User: I have a nanobody, a single-domain antibody fragment, posed against a bacterial ester cyclase (possibly one domain of it). Residues are numbered sequentially along each chain. How does the starting design sit?
Target: MTDHRQRTQDINDRTYAAWNAHDPDAVAAVFAEDAVVREIGSPIESHGRAAVRARAVALLTAFPDFHLERVELIIDGDRHADRWILTGTHQGELFGIPPTGRRVRIEGATFTRMGPDGLVAEDVHLSDLAGLMAQLSG
Starting design: QVQLVESGGGLVQAGGSLRLSCVVSGSHFSNPDMGWYRQAPGKQRELVAAIFSNGKKFYVDSVKGRFTISKDNAKKTVYLQMNSLKPEDTADYFCNLLNLMSPTLTVWGQGTQVTVSS

Backbone model:
């Protein structure tokens, strides 16, 4: 039980460290080769490390000062949920919107399932995308 | 394999109205986040309006008050009602799912041409 909790804590810490180091390869390395990433409200799924890496590149390009703050982490066996705050300045294309120069602050949550290999098998994101779009419009 | 089919475009005089439709197939999601985009010649594709699964809507400033996005989930169709059209609204119009998850997997339809004459 403690070992399970510590492994989950370690992988979650690695995830935040990779994002905040702006290292798409390190972000992708947290995920299993066949991992699935979903966003609530989107039927499109990202499959595999290559897709995870491409998503990280896109987000880090849109927000070169991207920062992810962990607000809360709840661990239950091979699943965990975290609540986070994303901040950044919109300096690259996002959602077909050219850079606006506006700073954004977005709250969200992620539900994660770990695989038997100790890597992330599935992430489900709940992001305040409507709030993001409002902030980009001014 | 999501497929998107846009329709309803055409030639219209300034001040006129058009209603665009987009049929979404190949998705089992009943209430996806959707957006309308446009691309004028020589310009990048830009978001115009969005409708989220929670019912919230977003419009860029240049169309706010003139365009209305809506959807009919039973018909898997998203609409863009365009009123008080201006020559600067001339573009190819595209619908798509809103997606931060896989920008490299975005699939587009053929679009529908809107031309607004002065």
């Amino acid at each position: 039980m403690t070992d399970h909790r510590q492994r989950t804590q370690d992988i979650n810490d690695r995830t935040y460290a990779a994002w905040n180091a702006h290292d798409p390869d390190a972000v992708a390395a947290v995920f299993a080769e066949d991992a699935v990433v979903r966003e609530i409200g989107s039927p499109i799924e990202s499959h595999g490390r290559a897709a995870v890496r491409a998503r990280a590149v896109a987000l880090l390009t849109a927000f070169p000062d991207f920062h992810l703050e962990r607000v809360e982490l709840i661990i239950d066996g091979d699943r965990h949920a975290d609540r986070w705050i994303l901040t950044g300045t919109h300096q690259g294309e996002l959602f077909g919107i050219p850079p606006t120069g506006r700073r954004v602050r977005i709250e969200g949550a992620t539900f994660t399932r770990m695989g038997p290999d100790g890597l992330v098998a599935e992430d489900v994101h709940l992001s305040d995308l409507a709030g993001l779009m409002a902030q980009l419009s001014g | 394999q999501v497929q998107l089919v846009e329709s309803g475009g055409g030639l219209v005089q300034a001040g006129g109205s058009l209603r665009l439709s987009c049929v979404v197939s190949g998705s089992h999601f009943s209430n996806p986040d959707m957006g309308w985009y446009r691309q004028a010649p020589g310009k990048q594709r830009e978001l115009v309006a969005a409708i989220f699964s929670n019912g919230k809507k977003f419009y860029v400033d240049s169309v706010k008050g003139r365009f209305t996005i809506s959807k009919d989930n039973a018909k898997k169709t998203v609409y863009l009602q365009m009123n008080s059209l201006k020559p600067e609204d001339t573009a190819d119009y595209f619908c798509n799912l809103l997606n931060l998850m896989s920008p490299t997997l975005t699939v587009w339809g053929q679009g529908t041409q809107v031309t607004v004459s002065s």

Expert: One caution first: the structures and binding effects discussed here are all computed, not measured, so whether any design really binds is unknown. In the modelled pose, the third binding loop (CDR3) does much of the work. Binder L97 rests on target P43 and I44, L100 on target F95 and L129, M101 on target E39, R55 and H125, and P103 on target R55 and A58, while S102 hydrogen-bonds to target S46. From CDR2, F52 covers target L129, A130 and M133, and F58 covers target M133 and S137. In CDR1, S27 and F29 lie against target P43. Framework residue L47 meets target I97. This design is the first reference.

User: Briefly: N99Y, L100V and P103Y, and binding? N99 only grazes target S42, I44 and F95; L100 and P103 make the contacts you describe.

Expert: Predicted to impair it, so the reference stays. The variant's placement is too uncertain to list new contacts. One inference is that two bulky tyrosines crowd this loop, but the three replacements can't be separated.

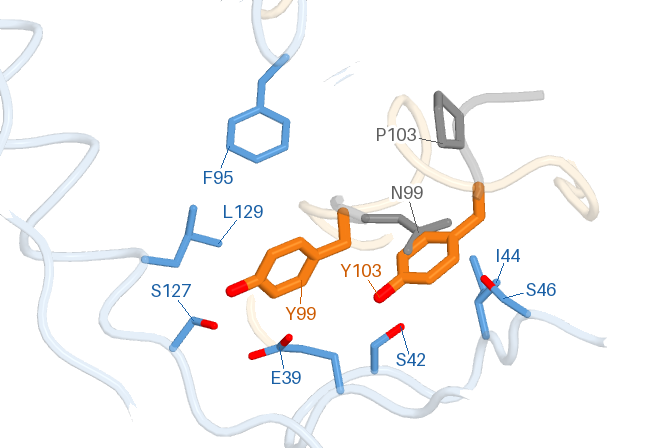
Close-up of N99Y and P103Y near target E39, I44, F95 and L129, with the old side chains gray, the new ones orange and the target's residues blue. Only one of the repeated predictions is pictured each time, with dashes for its possible hydrogen bonds; only those that persist from model to model count as bonds in the text.

User: Would F52P, F58K and S102K together disrupt binding to the target? They replace two aromatic side chains over the target's M133 region and the serine bonded to target S46.

Expert: Yes, binding is predicted to be badly disrupted, and the reference is kept. The model offers no dependable pose. A likely contributor is the loss of both greasy rings, with F58K also putting a charge where the ring met target M133.

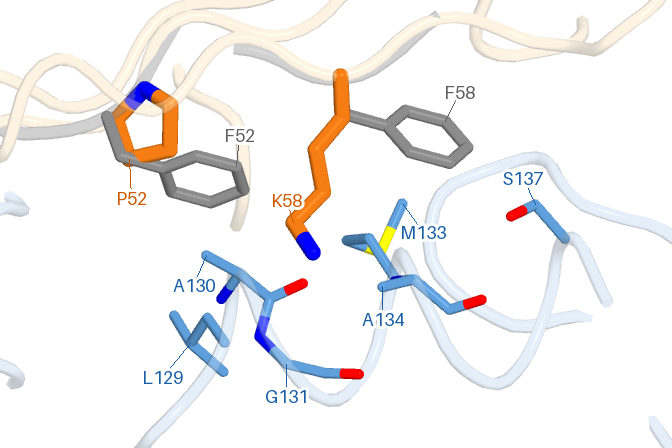
F52P and F58K, laid onto the earlier design's pose, near target L129, A130, M133 and S137.

User: True or false: F52L, F58L and L97G would cost the binder some of its binding to the target? The phenylalanines cover target L129, A130, M133 and S137, and L97 covers target P43 and I44.

Expert: True, some binding is predicted to be lost, and the reference doesn't change. Again the pose can't be trusted in detail. All three replacements shrink a hydrophobic side chain, which probably leaves less surface to bury, though no single one can be blamed.

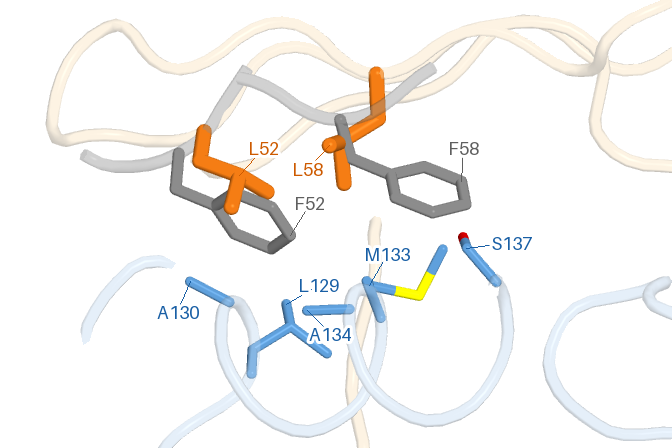
F52L and F58L near target L129, A130, M133 and S137.

User: Could F29M, D33W and L98N boost binding? F29 lies on target S42 and P43, D33 lightly touches target G41 and L129, and L98 has no lasting target contact.

Expert: No, they likely reduce it, and by a large margin in the predictions. The reference stands. The new contacts can't be read with confidence; perhaps the large tryptophan has no room where a small aspartate sat.

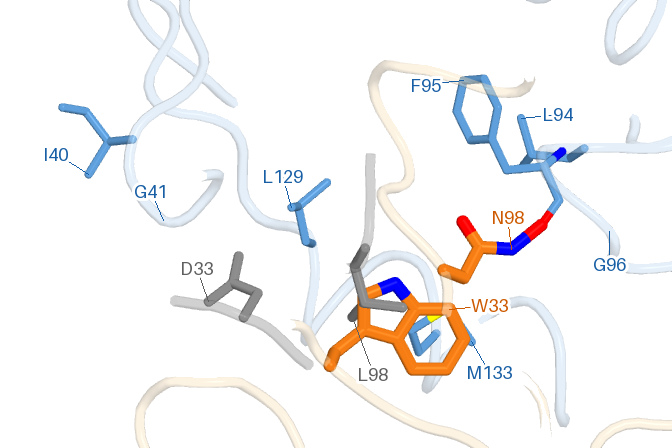
D33W and L98N near target G41, F95, L129 and M133.

User: With respect to the target, is the P32G, S53N variant predicted to improve on the reference? P32 just brushes target G41, and S53 makes no steady contact.

Expert: No, it is roughly equal, so neither replacement is carried forward. G32 still brushes target G41, N53 still touches nothing steadily, and F29 loses target P43. The level result plausibly reflects how little either original side chain was doing.

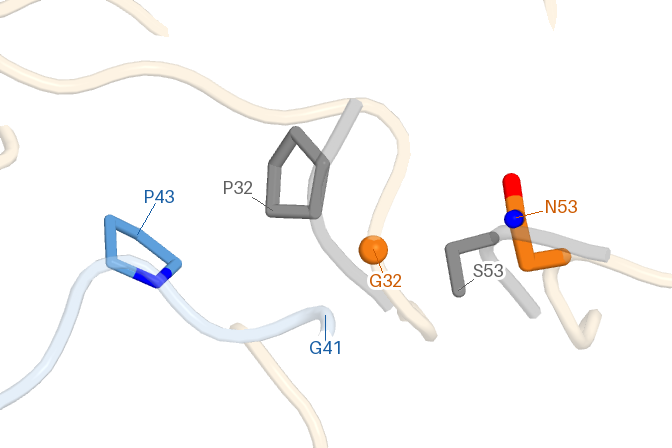
P32G and S53N near target G41 and P43.

User: Briefly: P32L and M101V, and binding? P32 is the same light touch on target G41, while M101 packs against target E39, R55 and H125.

Expert: Predicted to improve it greatly, so this design becomes the reference, carrying both replacements. L32 now rests on target P43, and V101 on target V37, R38, E39 and S46. L47 gains packing and a backbone pairing with target F95, and the backbone of L100 hydrogen-bonds to target R55, though F29 lets go of target P43. Added hydrophobic contact at L32 may help, but the two replacements aren't isolated.

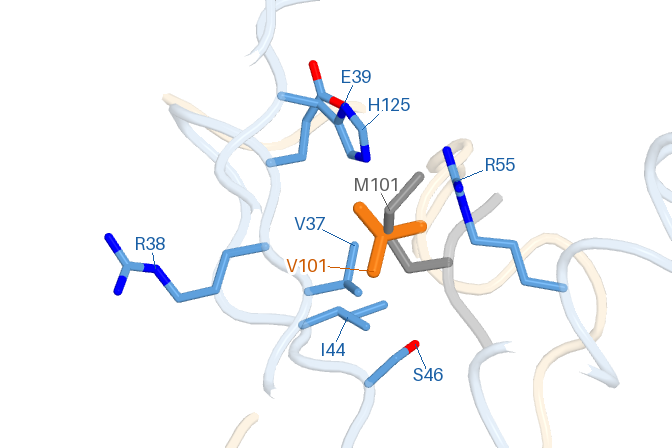
M101V near target V37, R38, E39, S46 and R55.

User: Would V101F with S102N disrupt binding to the target? V101 now sits on target V37, R38, E39 and S46, and S102 merely brushes target I44.

Expert: Yes, severe disruption is predicted, and the reference remains. F101 turns to target E39, R55, L59, S127 and L129, while N102 hydrogen-bonds to target S46. L47 loses its backbone pairing with target F95. The ring may simply be too bulky here; the extra hydrogen bond doesn't rescue the design.

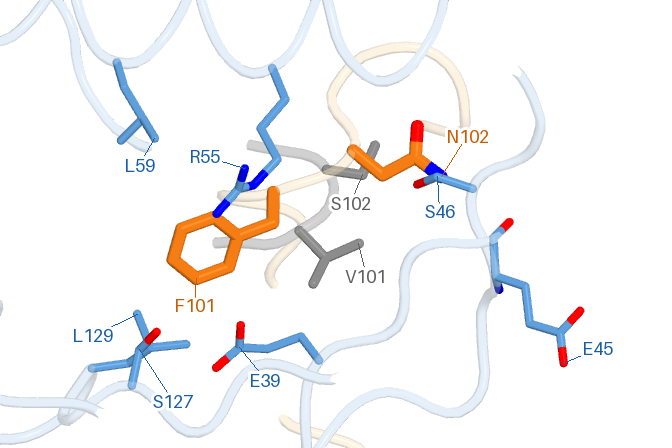
V101F and S102N near target E39, S46, R55, L59 and L129.

User: True or false: F52Y with F58H would cost the binder some of its binding to the target? F52 covers target L129, A130 and M133; F58 covers target I97, M133 and S137.

Expert: True, and the predicted loss is large; the reference holds. Y52 keeps all three contacts. H58 keeps target M133 and S137, adding a hydrogen bond to S137, but leaves I97, and L47 separates from target F95. Greater polarity on a largely greasy surface is a possible cause.

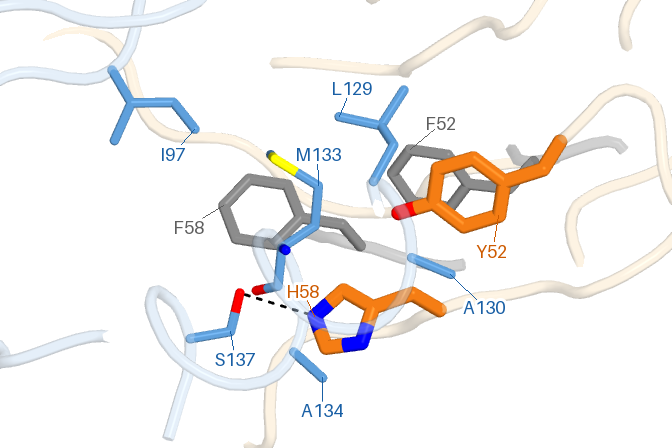
F52Y and F58H near target I97, L129, A130, M133 and S137.

User: Could L32I, N54I and S102A boost binding? L32 packs on target P43, N54 grazes target A130, and S102 grazes target I44.

Expert: No, they likely reduce it, again by a wide margin, and the reference is unchanged. I32 still packs on target P43, I54 has no steady contact, and A102 only skims target I44 and S46. L47 loses target F95, yet D33 gains a backbone pairing with target G41. These mixed changes don't clearly explain so large a drop.

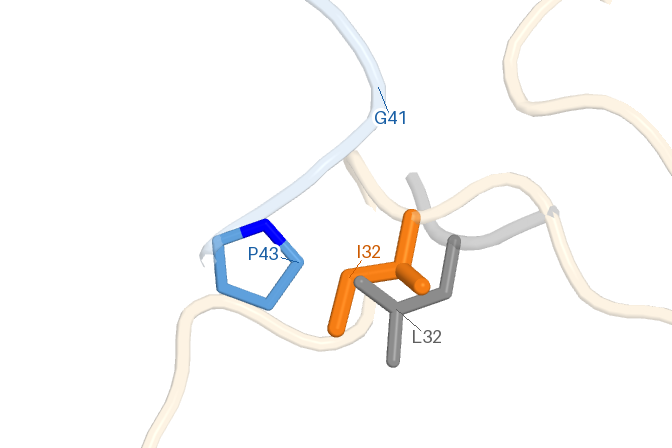
L32I near target G41 and P43.

User: With respect to the target, is the S27A, D33G, F52L variant predicted to improve on the reference? S27 touches target P43, D33 touches target L129, and F52 covers target L129, A130 and M133.

Expert: No, a step backward, so the reference stays put. The modelled pose shifts. A27 and G33 hold no steady target contact, L52 keeps target A130 and M133 but not L129, and L32 leaves target P43. Trimming three side chains probably costs contact surface, with the shares unknown.

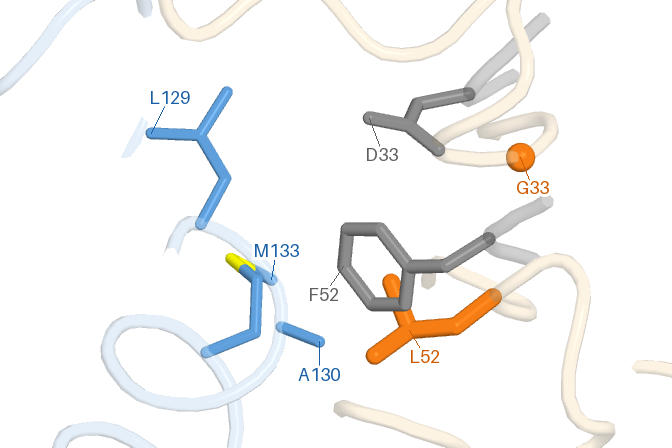
F52L and D33G near target L129, A130 and M133.

User: Briefly: N31T and F52M, and binding? N31 packs on target G41, and F52 holds its usual three contacts.

Expert: Predicted to improve it, so both replacements enter the new reference. T31 still packs on target G41, and its side chain now hydrogen-bonds to that residue's backbone. M52 keeps target L129, A130 and M133, while L47's backbone pairing moves from target F95 to G96. The new hydrogen bond may contribute, but the pair was tried only together.

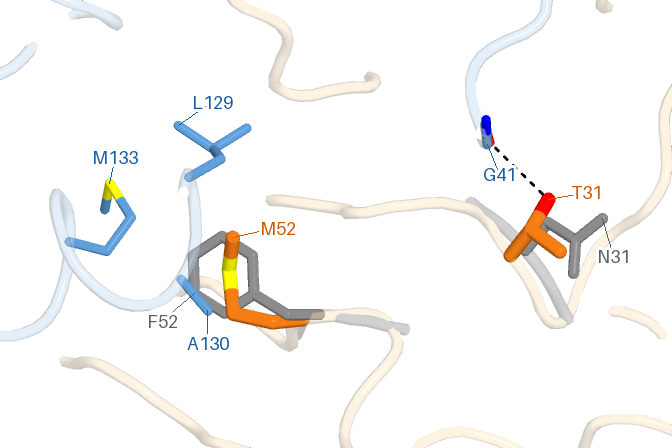
F52M and N31T near target G41, L129, A130 and M133.

User: Would T31I with L32Y disrupt binding to the target? T31 packs on and hydrogen-bonds to target G41; L32 packs on target P43.

Expert: No, binding looks undisturbed in the predictions, at about the same level, so the reference is retained. I31 loses the hydrogen bond but still packs on target G41, and Y32 still packs on target P43. Preserved packing may be enough to keep things level.

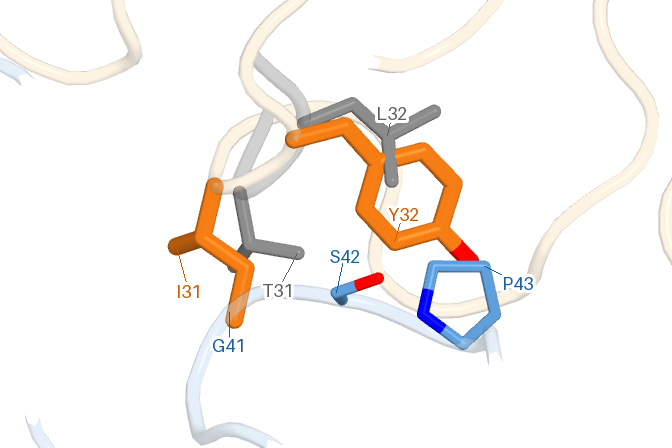
L32Y and T31I near target G41, S42 and P43.

User: True or false: F58V with L100K would cost the binder some of its binding to the target? F58 packs on target M133 and A134. L100 packs on target F95, L129 and L132, and its backbone bonds to target R55.

Expert: True, a large loss is predicted, and the reference survives. V58 keeps its two contacts. K100 reaches target E39 and L129 but gives up F95, L132 and the bond to R55, and T31 loses target G41. A charged lysine likely suits this greasy patch poorly, even with an acidic residue nearby.

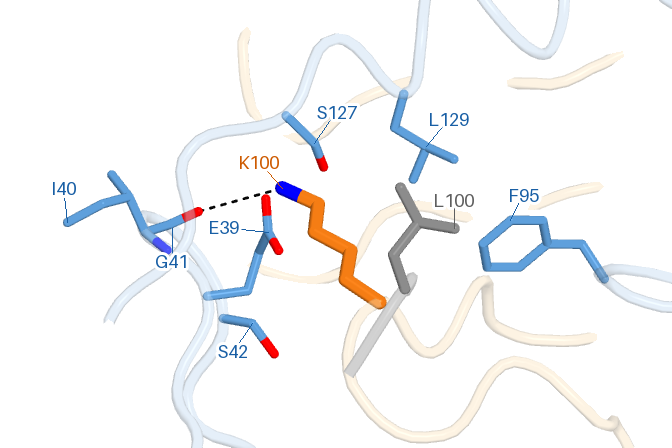
L100K near target E39, F95 and L129.

User: Could A50V and L98F boost binding? A50 barely meets target M133, while L98 now packs on target F95 and M133.

Expert: No, they likely reduce it sharply, and the reference is kept. V50 still barely meets target M133. F98 packs on target I97 and M133 but loses F95, the pose shifts, and T31 loses target G41. Both replacements add bulk, which may be what displaces the binder.

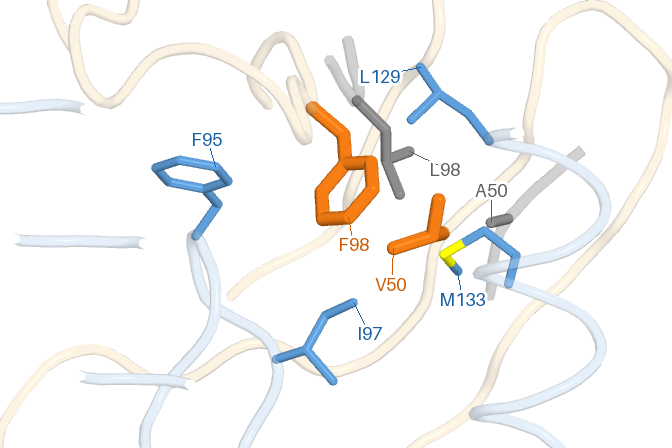
L98F and A50V near target F95, I97, L129 and M133.

User: With respect to the target, is the N54Q, S102Y variant predicted to improve on the reference? N54 grazes target A130, and S102 skims target I44 and S46.

Expert: No, a large step backward, leaving the reference in place. Q54 has no steady contact. Y102 packs on target V37, R38, E39, I44 and S46 and hydrogen-bonds to the backbone of R38 and E39. Yet the pose shifts, and T31 loses target G41. Y102's richer contacts don't account for the poor prediction; the shift may matter more.

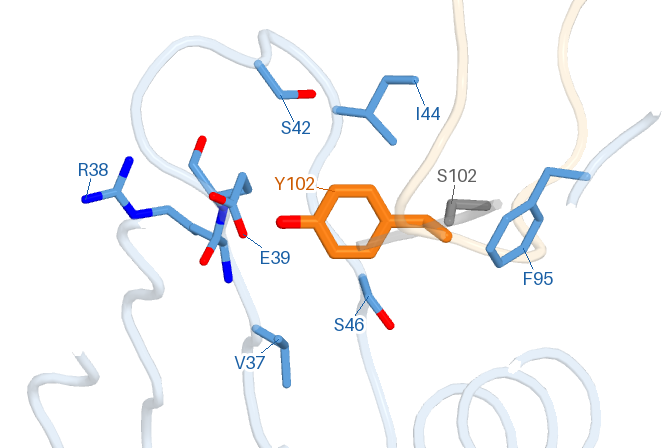
S102Y near target V37, R38, E39, I44 and S46.

User: Briefly: H28T, K56S and N99S, and binding? H28 and K56 have no steady target contact; N99 packs on target I44.

Expert: Predicted to improve it, so all three replacements are carried into the reference. S99 keeps target I44 and adds a hydrogen bond to target E39. T28 still touches nothing steadily, S56 only grazes target A130, and F58 gains target L136. The small, polar serine may suit the spot beside E39, though its share of the gain isn't isolated.

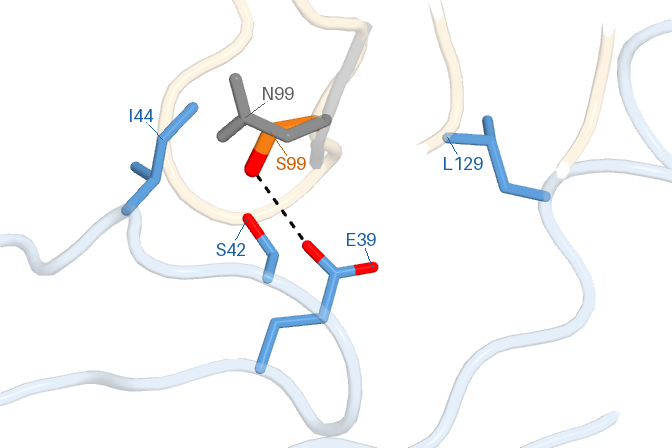
N99S near target E39, S42, I44 and L129.

User: So which design is the overall best, and what does this target want from a binder?

Expert: The overall best is this last reference, predicted to be far better than the starting design. It carries H28T, N31T, P32L, F52M, K56S, N99S and M101V.
Final design: QVQLVESGGGLVQAGGSLRLSCVVSGSTFSTLDMGWYRQAPGKQRELVAAIMSNGSKFYVDSVKGRFTISKDNAKKTVYLQMNSLKPEDTADYFCNLLSLVSPTLTVWGQGTQVTVSS

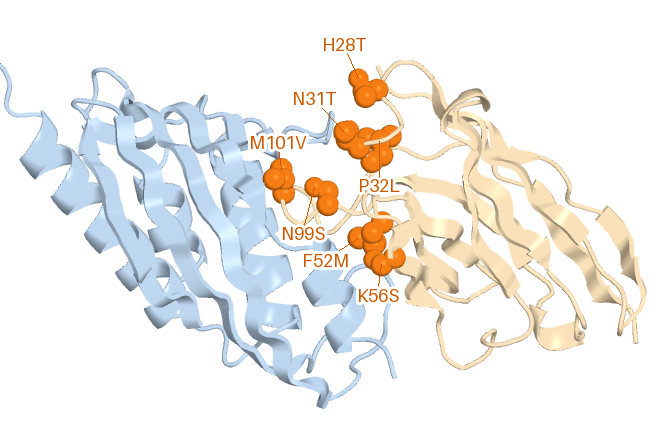
The whole final complex, with the target pale blue, the binder pale orange and the side chains that differ from the start shown as orange spheres.

User: And the lessons, position by position?

Expert: The predictions favor a hydrophobic core. Positions 52 and 58 cover the target's helical patch around L129 and M133. Methionine at 52 appears in an improved design, while proline, leucine and tyrosine there come with losses. Phenylalanine at 58 is best kept, since lysine, leucine, histidine and valine all appear in weaker designs. Leucines at 97, 98 and 100 meet target P43, I44, F95 and L129; the smaller, polar, charged or bulkier substitutes tried there all accompany losses.

Around target E39, the predictions favor compact side chains: valine at 101 rather than phenylalanine, and serine at 99 rather than tyrosine. Serine at 102 is also worth keeping, as lysine, asparagine, alanine and tyrosine all coincide with large drops. Near target G41 and P43, position 31 does well with threonine but tolerates isoleucine, and position 32 accepts leucine or tyrosine. Aspartate at 33 is safer left alone than changed to tryptophan or glycine.

What to avoid, then, is charge on the greasy patch, added bulk in CDR3, and judging a design by its contact list alone. Every variant combined replacements, so these are leanings for each position, not proof.